User: What chemical problem does a nanobody face at this site on the SnoaL-like polyketide cyclase from Bacteroidota?

The target sequence is: MSNKRELDNLSPVEKVLHFWNNVWSPPYNLDLIDELMVEDFIITNSGKDIIGRDNFKAWVAGFLKTVTDSKLENLEIFESKDGTRVVSRWKFTGYHNGMFGITPNGKPIELTGTAIWEIRDNKLAHNWVERSAFEVYKQLI

The starting nanobody is: QVQLVESGGGLVQAGGSLRLSCAASGFTYRPTNMAWYRQAPGKEREWVAAISVILGSTKYADSVKGRFTISRDNAKNTVYLQMNSLKPEDTAVYYCYVNAVREYWGQGTQVTVSA

Predicted complex (target, then binder):
């Protein structure tokens, strides 16, 4: 009950911080996706869309299995004047456990990213993200 | 400007209990999650327990599940670790962790569990 009111009162930046800090780092609370995002949520990752909040949640769960001891660090975050966009720069670290379909070998990884988030209906609606995936892929093969 | 004040460590016999506290202040953005980590001599720092501020969801390392309980007081920005059924292998420096835009670490408090 009180959690719903606190969720509704989060600023655009705070919504993104709660997502980054609780889903991609301990406690890895994927249920926040259900609370923070609209049902028709879209992530566009390097030009490819995952459409739907439930599909996105499944993708996140799958990705997190490929990196052990994972942790996300916020490098820079700010919102547009009208509160409809959040810009986020981040660094994701951990140990390789199957990223990109590559055989696990426990190598430390550092994946950086820059994202623009859309806010709609007081929730996260779209994430456009570019990540250093190619550089990490090259290091792992 | 951000300050973490840890307390509650000490020496205890195996099977005993301790309660750690960490009071956090000075944040521009409210904390999003809090945790306890520990580091035994000669070992890597490891997470022990974490709590989501907004939903209250918790997660525990397998080695402490069922024995340790993390909780928080949102009004005081204080996180607690209730440690029961302590074992000598729980001996470590315990670090408070609080995250908002960036993460902050306490200075650590020693927990020593004698056989």
């Amino acid at each position: 009950m009180s959690n719903k009111r606190e969720l509704d009162n989060l600023s655009p930046v705070e919504k993104v911080l709660h997502f980054w800090n609780n889903v991609w780092s301990p406690p890895y609370n994927l249920d926040l996706i259900d609370e923070l995002m609209v049902e028709d949520f879209i992530i566009t990752n390097s030009g490819k869309d995952i459409i739907g909040r439930d599909n996105f949640k499944a993708w996140v769960a799958g990705f997190l299995k490929t990196v052990t001891d994972s942790k996300l660090e916020n490098l820079e975050i700010f919102e547009s004047k009208d509160g409809t966009r959040v810009v986020s720069r981040w660094k994701f670290t951990g140990y390789h456990n199957g990223m990109f379909g590559i055989t696990p070998n426990g190598k430390p990884i550092e994946l950086t990213g820059t994202a623009i988030w859309e806010i709609r209906d007081n929730k996260l609606a779209h994430n456009w993200v570019e990540r250093s995936a190619f550089e990490v892929y090259k290091q792992l093969i | 400007q951000v300050q973490l004040v840890e307390s509650g460590g000490g020496l205890v016999q195996a099977g005993g209990s301790l309660r750690l506290s960490c009071a956090a202040s000075g944040f521009t953005y409210r904390p999003t999650n809090m945790a306890w980590y520990r580091q035994a001599p000669g070992k890597e720092r490891e997470w022990v327990a974490a709590i989501s501020v907004i939903l209250g969801s918790t997660k525990y390392a397998d080695s402490v599940k069922g024995r340790f309980t993390i909780s928080r007081d949102n009004a005081k920005n204080t996180v607690y670790l209730q440690m029961n059924s302590l074992k000598p292998e729980d001996t470590a420096v315990y670090y408070c962790y609080v995250n908002a835009v960036r993460e902050y670490w306490g200075q650590g408090t020693q927990v020593t569990v004698s056989a």

Expert: The site mixes exposed hydrophobic side chains with asparagines and charged residues, across helices, loops and strands. A binder has to cover the greasy parts while replacing the hydrogen bonds that buried polar groups lose to water. At the start, the binder's CDR1 lies along the target helix bearing Leu17, His18 and Asn21, CDR2 reaches from Asn3 to the Pro26–Asn29 loop, and CDR3 meets the Lys71–Ile77 strand. Numbering is sequential along each chain, with no antibody scheme.

None of these binders has been made or tested, so all structures and binding effects are predictions.

User: What happens in the first trial, with Val53→Leu and Leu55→Asn in CDR2?

Expert: The modelled interface deteriorates sharply. Position 53 loses its faint contact with the target's Asn22, while Asn55 gives up leucine's packing against Asn3 and Leu32 and only grazes the N-terminal region. The binder's Thr32 also loses its backbone hydrogen bond to Asn22. Neither substitution can be blamed separately, and the starting design remains the baseline.

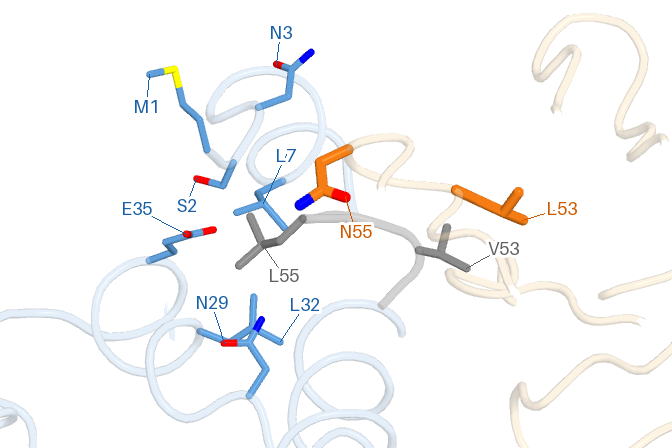
Val53→Leu and Leu55→Asn near the target's Asn3 and Leu32, with old side chains gray, new ones orange and target residues blue. Throughout, dashed lines are the polar contacts of just the one model drawn; a bond that most other predictions lack is treated as absent in the text.

User: What about Thr32→Ile in CDR1?

Expert: Predicted binding is greatly reduced, so threonine stays. It fits against the target's Leu17, His18 and Asn21, and hydrogen-bonds to Asn21. With isoleucine, no reliable placement of the binder emerges. The extra bulk or the missing hydroxyl could plausibly be responsible.

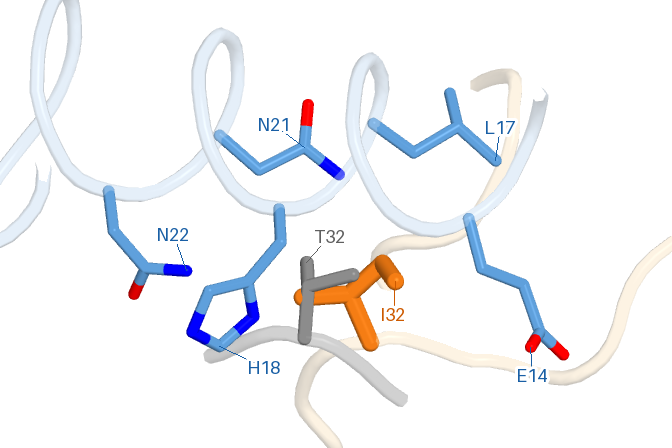
Thr32→Ile with the target's Leu17, His18, Asn21 and Asn22.

User: How does Asn99→Gln in CDR3 fare?

Expert: It ranks higher and becomes the baseline. Glutamine keeps the packing and hydrogen bond with the target's Asn21 and adds a hydrogen bond to the backbone of Leu72. The extra methylene seems to let the same amide group bridge helix and strand.

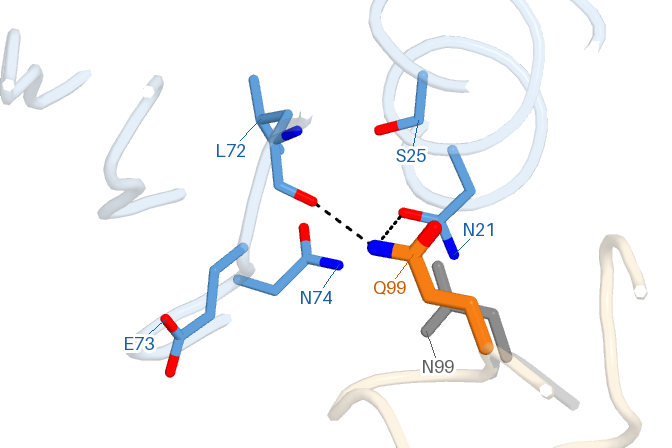
Asn99→Gln with the target's Asn21, Ser25 and Leu72.

User: And Ala100→Tyr, next door?

Expert: This is predicted to be very harmful, and alanine stays. Position 100 bonds to the target's Asn21 through its backbone either way, and the ring finds no partner. In CDR1, Arg30 gains contacts, but Thr32 and Asn33 lose hydrogen bonds to Asn22 and Asn21. The bulky ring may be disturbing the fit of that loop.

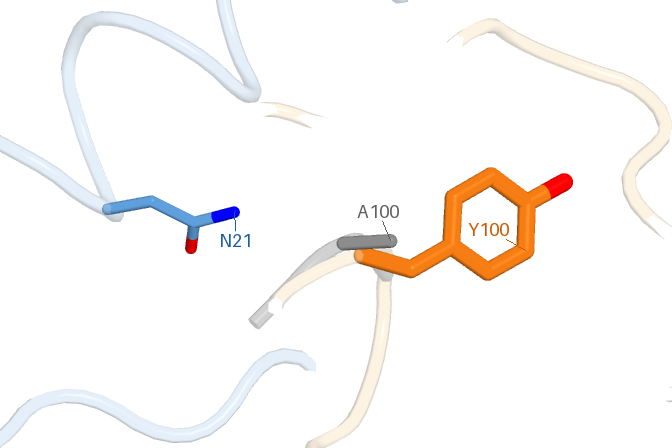
Ala100→Tyr beside the target's Asn21.

User: What does Asn33→Thr do in CDR1?

Expert: The design ranks far lower and is set aside. Asn33 hydrogen-bonds to the target backbone at Asn21 and Pro26. Threonine bonds to Asn22 instead, and the neighbouring Thr32 loses its own bond to that residue. A short hydroxyl side chain apparently cannot make the bridge that the amide does.

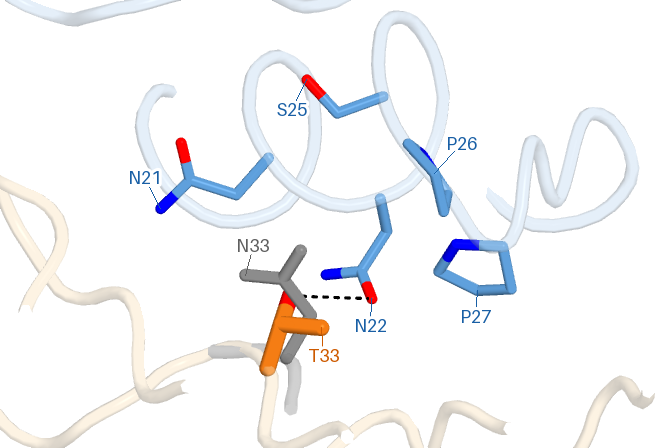
Asn33→Thr with the target's Asn21, Asn22 and Pro26.

User: What comes of Ser57→Lys in CDR2?

Expert: It is expected to enhance affinity and joins the baseline. Serine's hydrogen bond to the target's Asn29 gives way to lysine resting against that residue. The binder's Ser52 takes up a bond to Asn29, while Val53 meets His18 and Leu55 meets Asp31. Lysine forms no salt bridge here, so the gain may come from how the whole loop settles.

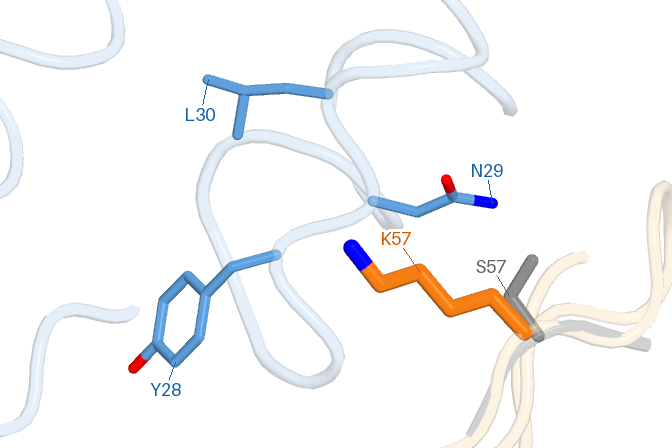
Ser57→Lys with the target's Tyr28, Asn29 and Leu30.

User: How about Leu55→Phe in the same loop?

Expert: Predicted binding is essentially unchanged, and leucine is kept. The ring retains contact with the target's Asn3, Leu32 and Glu35, and trades Asp31 for Leu7. The binder's Lys57 gains a salt bridge to Asp31, but Ser52 loses its bond to Asn29. Gains and losses appear to cancel.

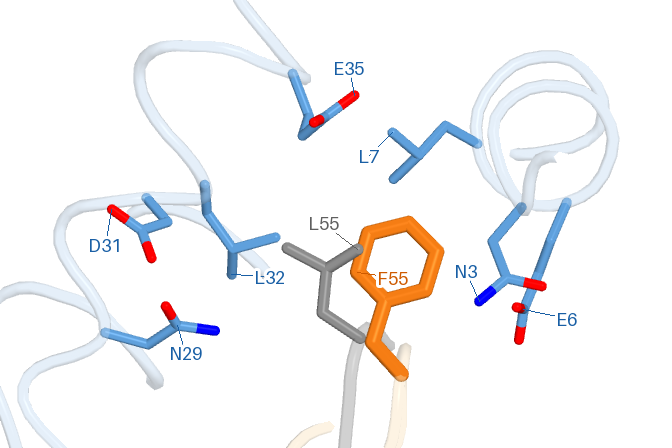
Leu55→Phe among the target's Asn3, Leu7, Leu32 and Glu35.

User: What is the effect of Asn33→Ile in CDR1?

Expert: The modelled interface deteriorates badly, so asparagine stays. Isoleucine touches the target's Asn21, Asn22 and Pro27, but its hydrocarbon side chain cannot hydrogen-bond to their backbone. The binder's Trp47 and Ala50 also lose contact with Pro26. Together with the threonine trial, this suggests a need for the amide, and perhaps poor tolerance of β-branching.

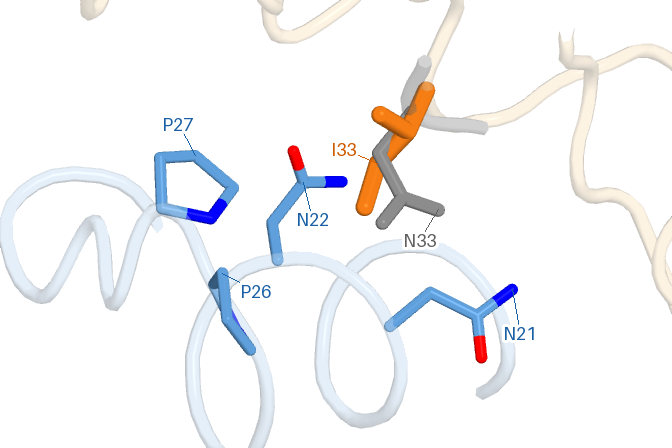
Asn33→Ile with the target's Asn21, Asn22, Pro26 and Pro27.

User: And Ile54→Thr in CDR2?

Expert: It is expected to reduce affinity and is not carried forward. Isoleucine sits among the target's Glu6, Leu7, Leu10 and His18. Threonine no longer reaches Leu10, and its neighbours Val53 and Leu55 lose contacts too. A smaller, more polar side chain probably covers this leucine-lined patch less well.

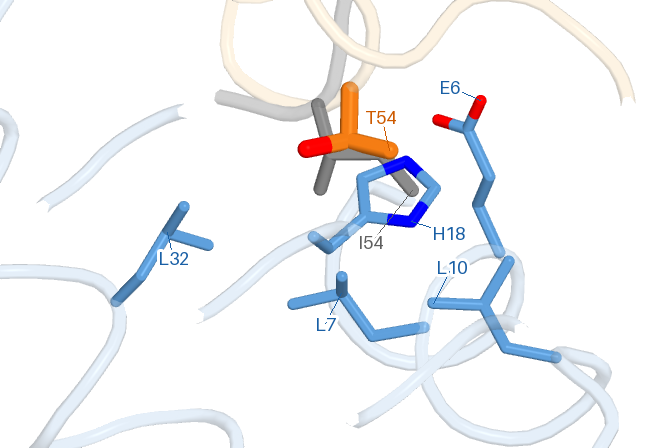
Ile54→Thr among the target's Glu6, Leu7, Leu10 and His18.

User: What happens with Glu103→Gln in CDR3?

Expert: Predicted binding is improved, giving a new baseline. The salt bridge to the target's Lys71 disappears, but glutamine lies against Glu73 and hydrogen-bonds to the Leu72 backbone. The binder's Arg102 also gains a bond to the Leu75 backbone. Removing a negative charge near Glu73 may let the loop sit better along the strand.

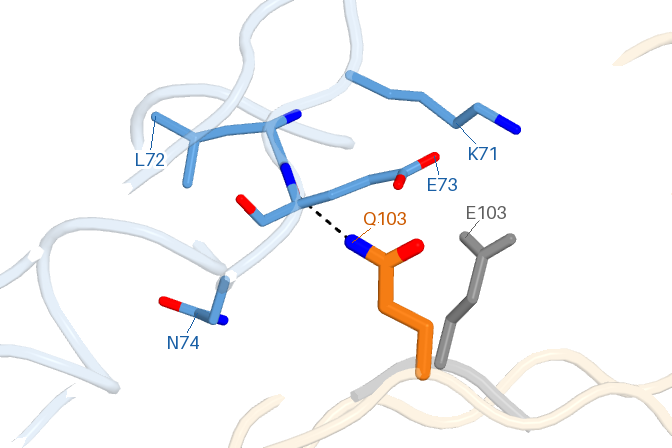
Glu103→Gln with the target's Lys71, Leu72 and Glu73.

User: How does Gln99→Arg compare, in the same loop?

Expert: It ranks lower, so glutamine stays. Arginine keeps the bonds to the target's Asn21 and Leu72 and adds one to Ser25. However, the binder's Asn33 shifts from Asn21 to Asn22, and Thr32 loses its backbone bond to Asn22. The larger side chain seems to gain its contact at the expense of CDR1.

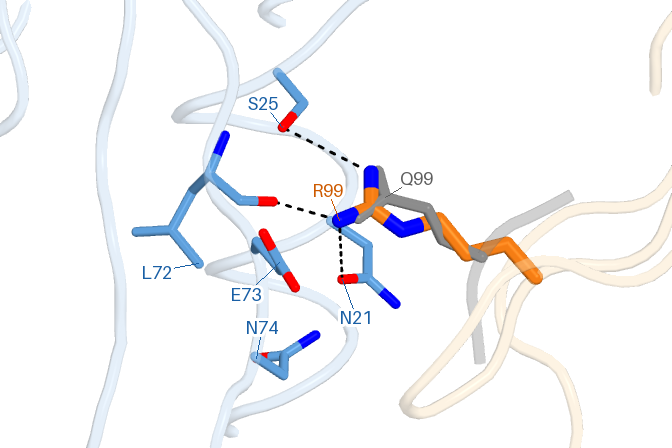
Gln99→Arg with the target's Asn21, Ser25 and Leu72.

User: What about Leu55→Lys in CDR2?

Expert: This is predicted to be harmless but no help, and the baseline stands. Lysine abandons leucine's contacts with the target's Asn3 and Leu32, and only brushes Glu6 and Glu35 without forming a salt bridge. As phenylalanine is also tolerated, the packing at this position probably contributes little.

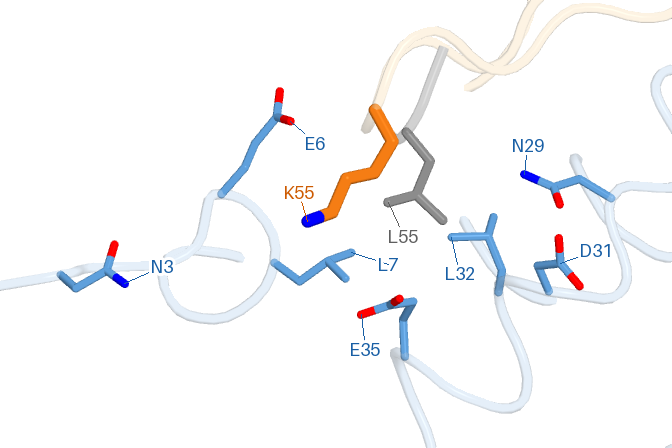
Leu55→Lys near the target's Asn3, Glu6, Leu32 and Glu35.

User: What follows from Ser52→Gly in CDR2 together with Ala100→Ser in CDR3?

Expert: The modelled interface improves, and both enter the baseline. Glycine gives up serine's hydrogen bonds to the target's Asn22 and Asn29, while Ser100 keeps the backbone bond to Asn21. The binder's Thr32 regains packing against Asn21, and Gln103 loses its bond to Leu72. These contacts do not clearly explain the gain, and neither substitution can be credited alone.

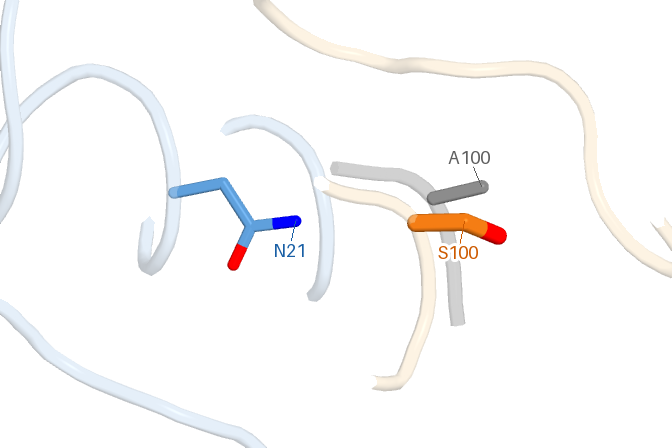
Ala100→Ser beside the target's Asn21.

User: And Ile54→Trp in CDR2?

Expert: The design ranks about level, so isoleucine is retained. Tryptophan keeps isoleucine's partners and extends to the target's Leu32, Glu35 and Leu36. In CDR1, though, Arg30 loses a salt bridge to Glu6, and Tyr29 and Thr32 lose some packing. The wider coverage may be offset by a looser fit there.

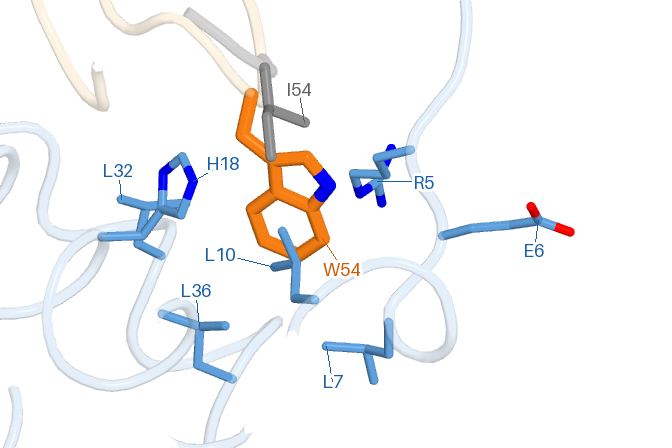
Ile54→Trp among the target's Leu7, Leu10, His18, Leu32 and Leu36.

User: What do Gly52→Arg and Ile54→Tyr do together in that loop?

Expert: Predicted binding is severely reduced, and both are dropped. The binder shifts on the target. Arginine presses against the target's Asn22, which glycine only skims, and tyrosine keeps Leu10 and His18 but loses Glu6 and Leu7. Since tryptophan fits at 54, crowding at 52 is a reasonable suspect, although this trial cannot separate them.

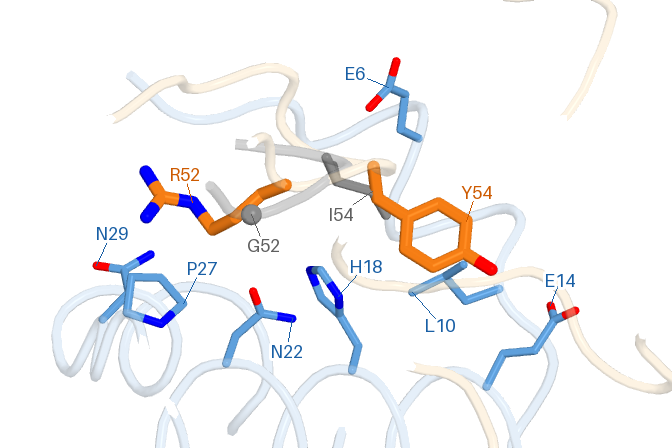
Gly52→Arg and Ile54→Tyr with the target's Glu6, Leu10, His18 and Asn22.

User: How does Arg30→Ser in CDR1 turn out?

Expert: Predicted binding is about the same, and arginine stays. Its salt bridge to the target's Glu6 is lost, and serine makes no lasting contact. That ion pair may be worth little because water competes for both charges.

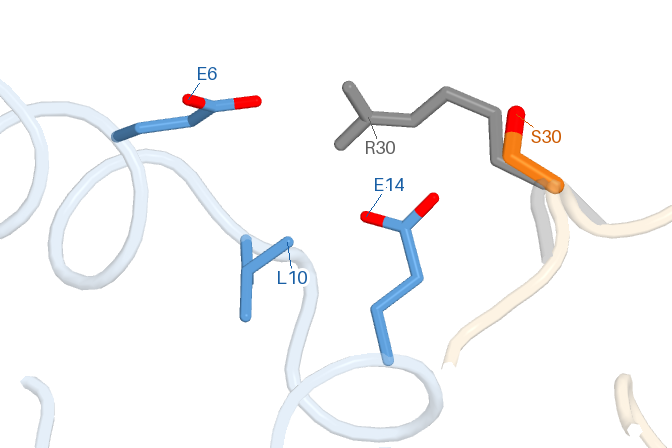
Arg30→Ser near the target's Glu6, Leu10 and Glu14.

User: What about Arg102→Ile in CDR3?

Expert: The modelled interface holds roughly steady, leaving the baseline as it is. Arginine forms a salt bridge with the target's Glu73, bonds to the Asn74 backbone and lies against Leu75, whereas isoleucine makes only glancing contact. The binder's Tyr97 and Gln103 pick up hydrogen bonds to Glu73 and Asn74, which may compensate.

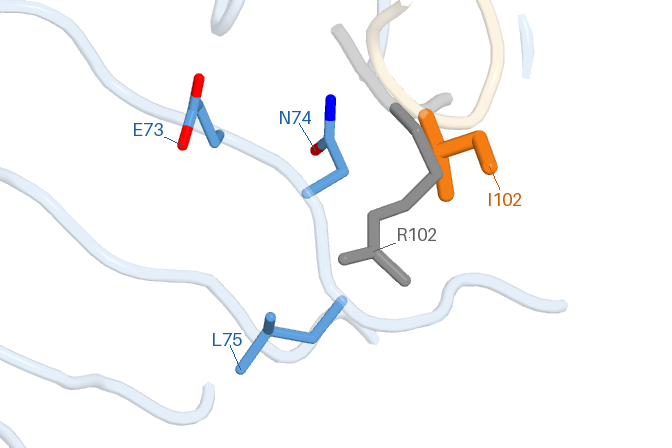
Arg102→Ile with the target's Glu73, Asn74 and Leu75.

User: And Pro31→Arg in CDR1?

Expert: It is predicted to be highly harmful, and proline is kept. Proline makes only slight contact with the target's His18, yet with arginine the binder has no dependable modelled position. Direct contacts do not explain this. Proline's rigid ring may shape the loop that presents Thr32 and Asn33.

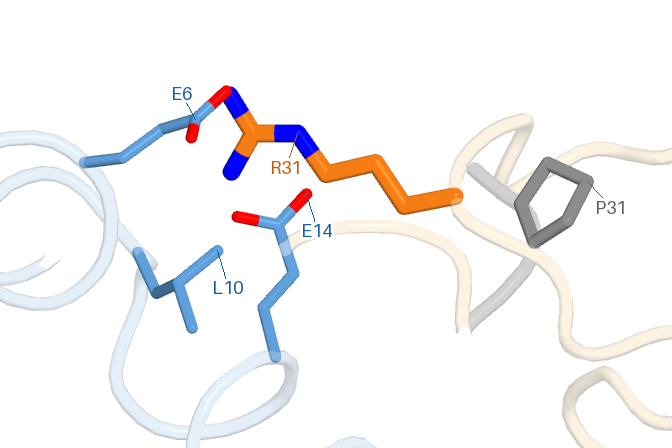
Pro31→Arg with the target's Glu6, Leu10 and Glu14.

User: Which design is best overall?

Expert: It is the one carrying Ser52→Gly, Ser57→Lys, Asn99→Gln, Ala100→Ser and Glu103→Gln. It ranks far higher than the start, and its interface is predicted with confidence.

Its sequence is: QVQLVESGGGLVQAGGSLRLSCAASGFTYRPTNMAWYRQAPGKEREWVAAIGVILGKTKYADSVKGRFTISRDNAKNTVYLQMNSLKPEDTAVYYCYVQSVRQYWGQGTQVTVSA

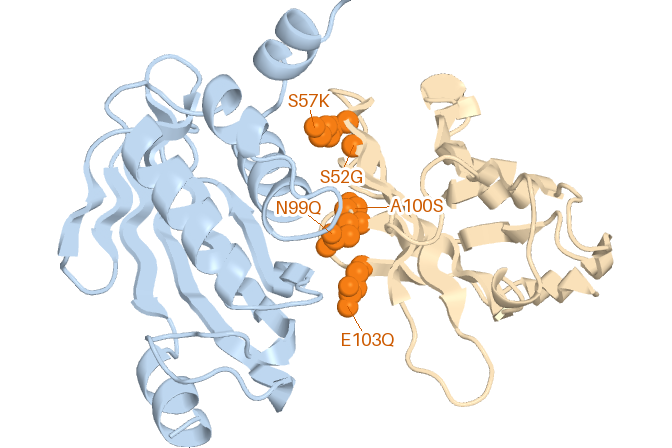
The final complex, with the target pale blue, the binder pale orange and side chains that differ from the start as orange spheres.

User: What does this target want from a binder?

Expert: The predictions favor a close-fitting polar network around the target's Asn21 and Asn22. On the binder, that means Thr32 and Asn33, probably supported by Pro31, and a glutamine at 99 to link Asn21 with the Leu72 backbone. They favor a small residue at 100, with serine there and glycine at 52 supported only as a pair.

Around that core, they favor a sizeable hydrophobic side chain at binder position 54 against the target's Leu7 and Leu10, lysine at 57 beside Asn29, and neutral glutamine at 103 beside Glu73. The binder's Tyr29, Ala50 and Val101 also supply packing, though no trial varies them. Positions 30, 55 and 102 look tolerant, and the salt bridges at 30 and 102 appear dispensable.

The predictions argue against replacing Pro31, Thr32 or Asn33, putting a small polar residue at 54, or adding the bulk of arginine at 99 or tyrosine at 100. Extra contacts are not favored when they come at the cost of the hydrogen bonds around the target's Asn21.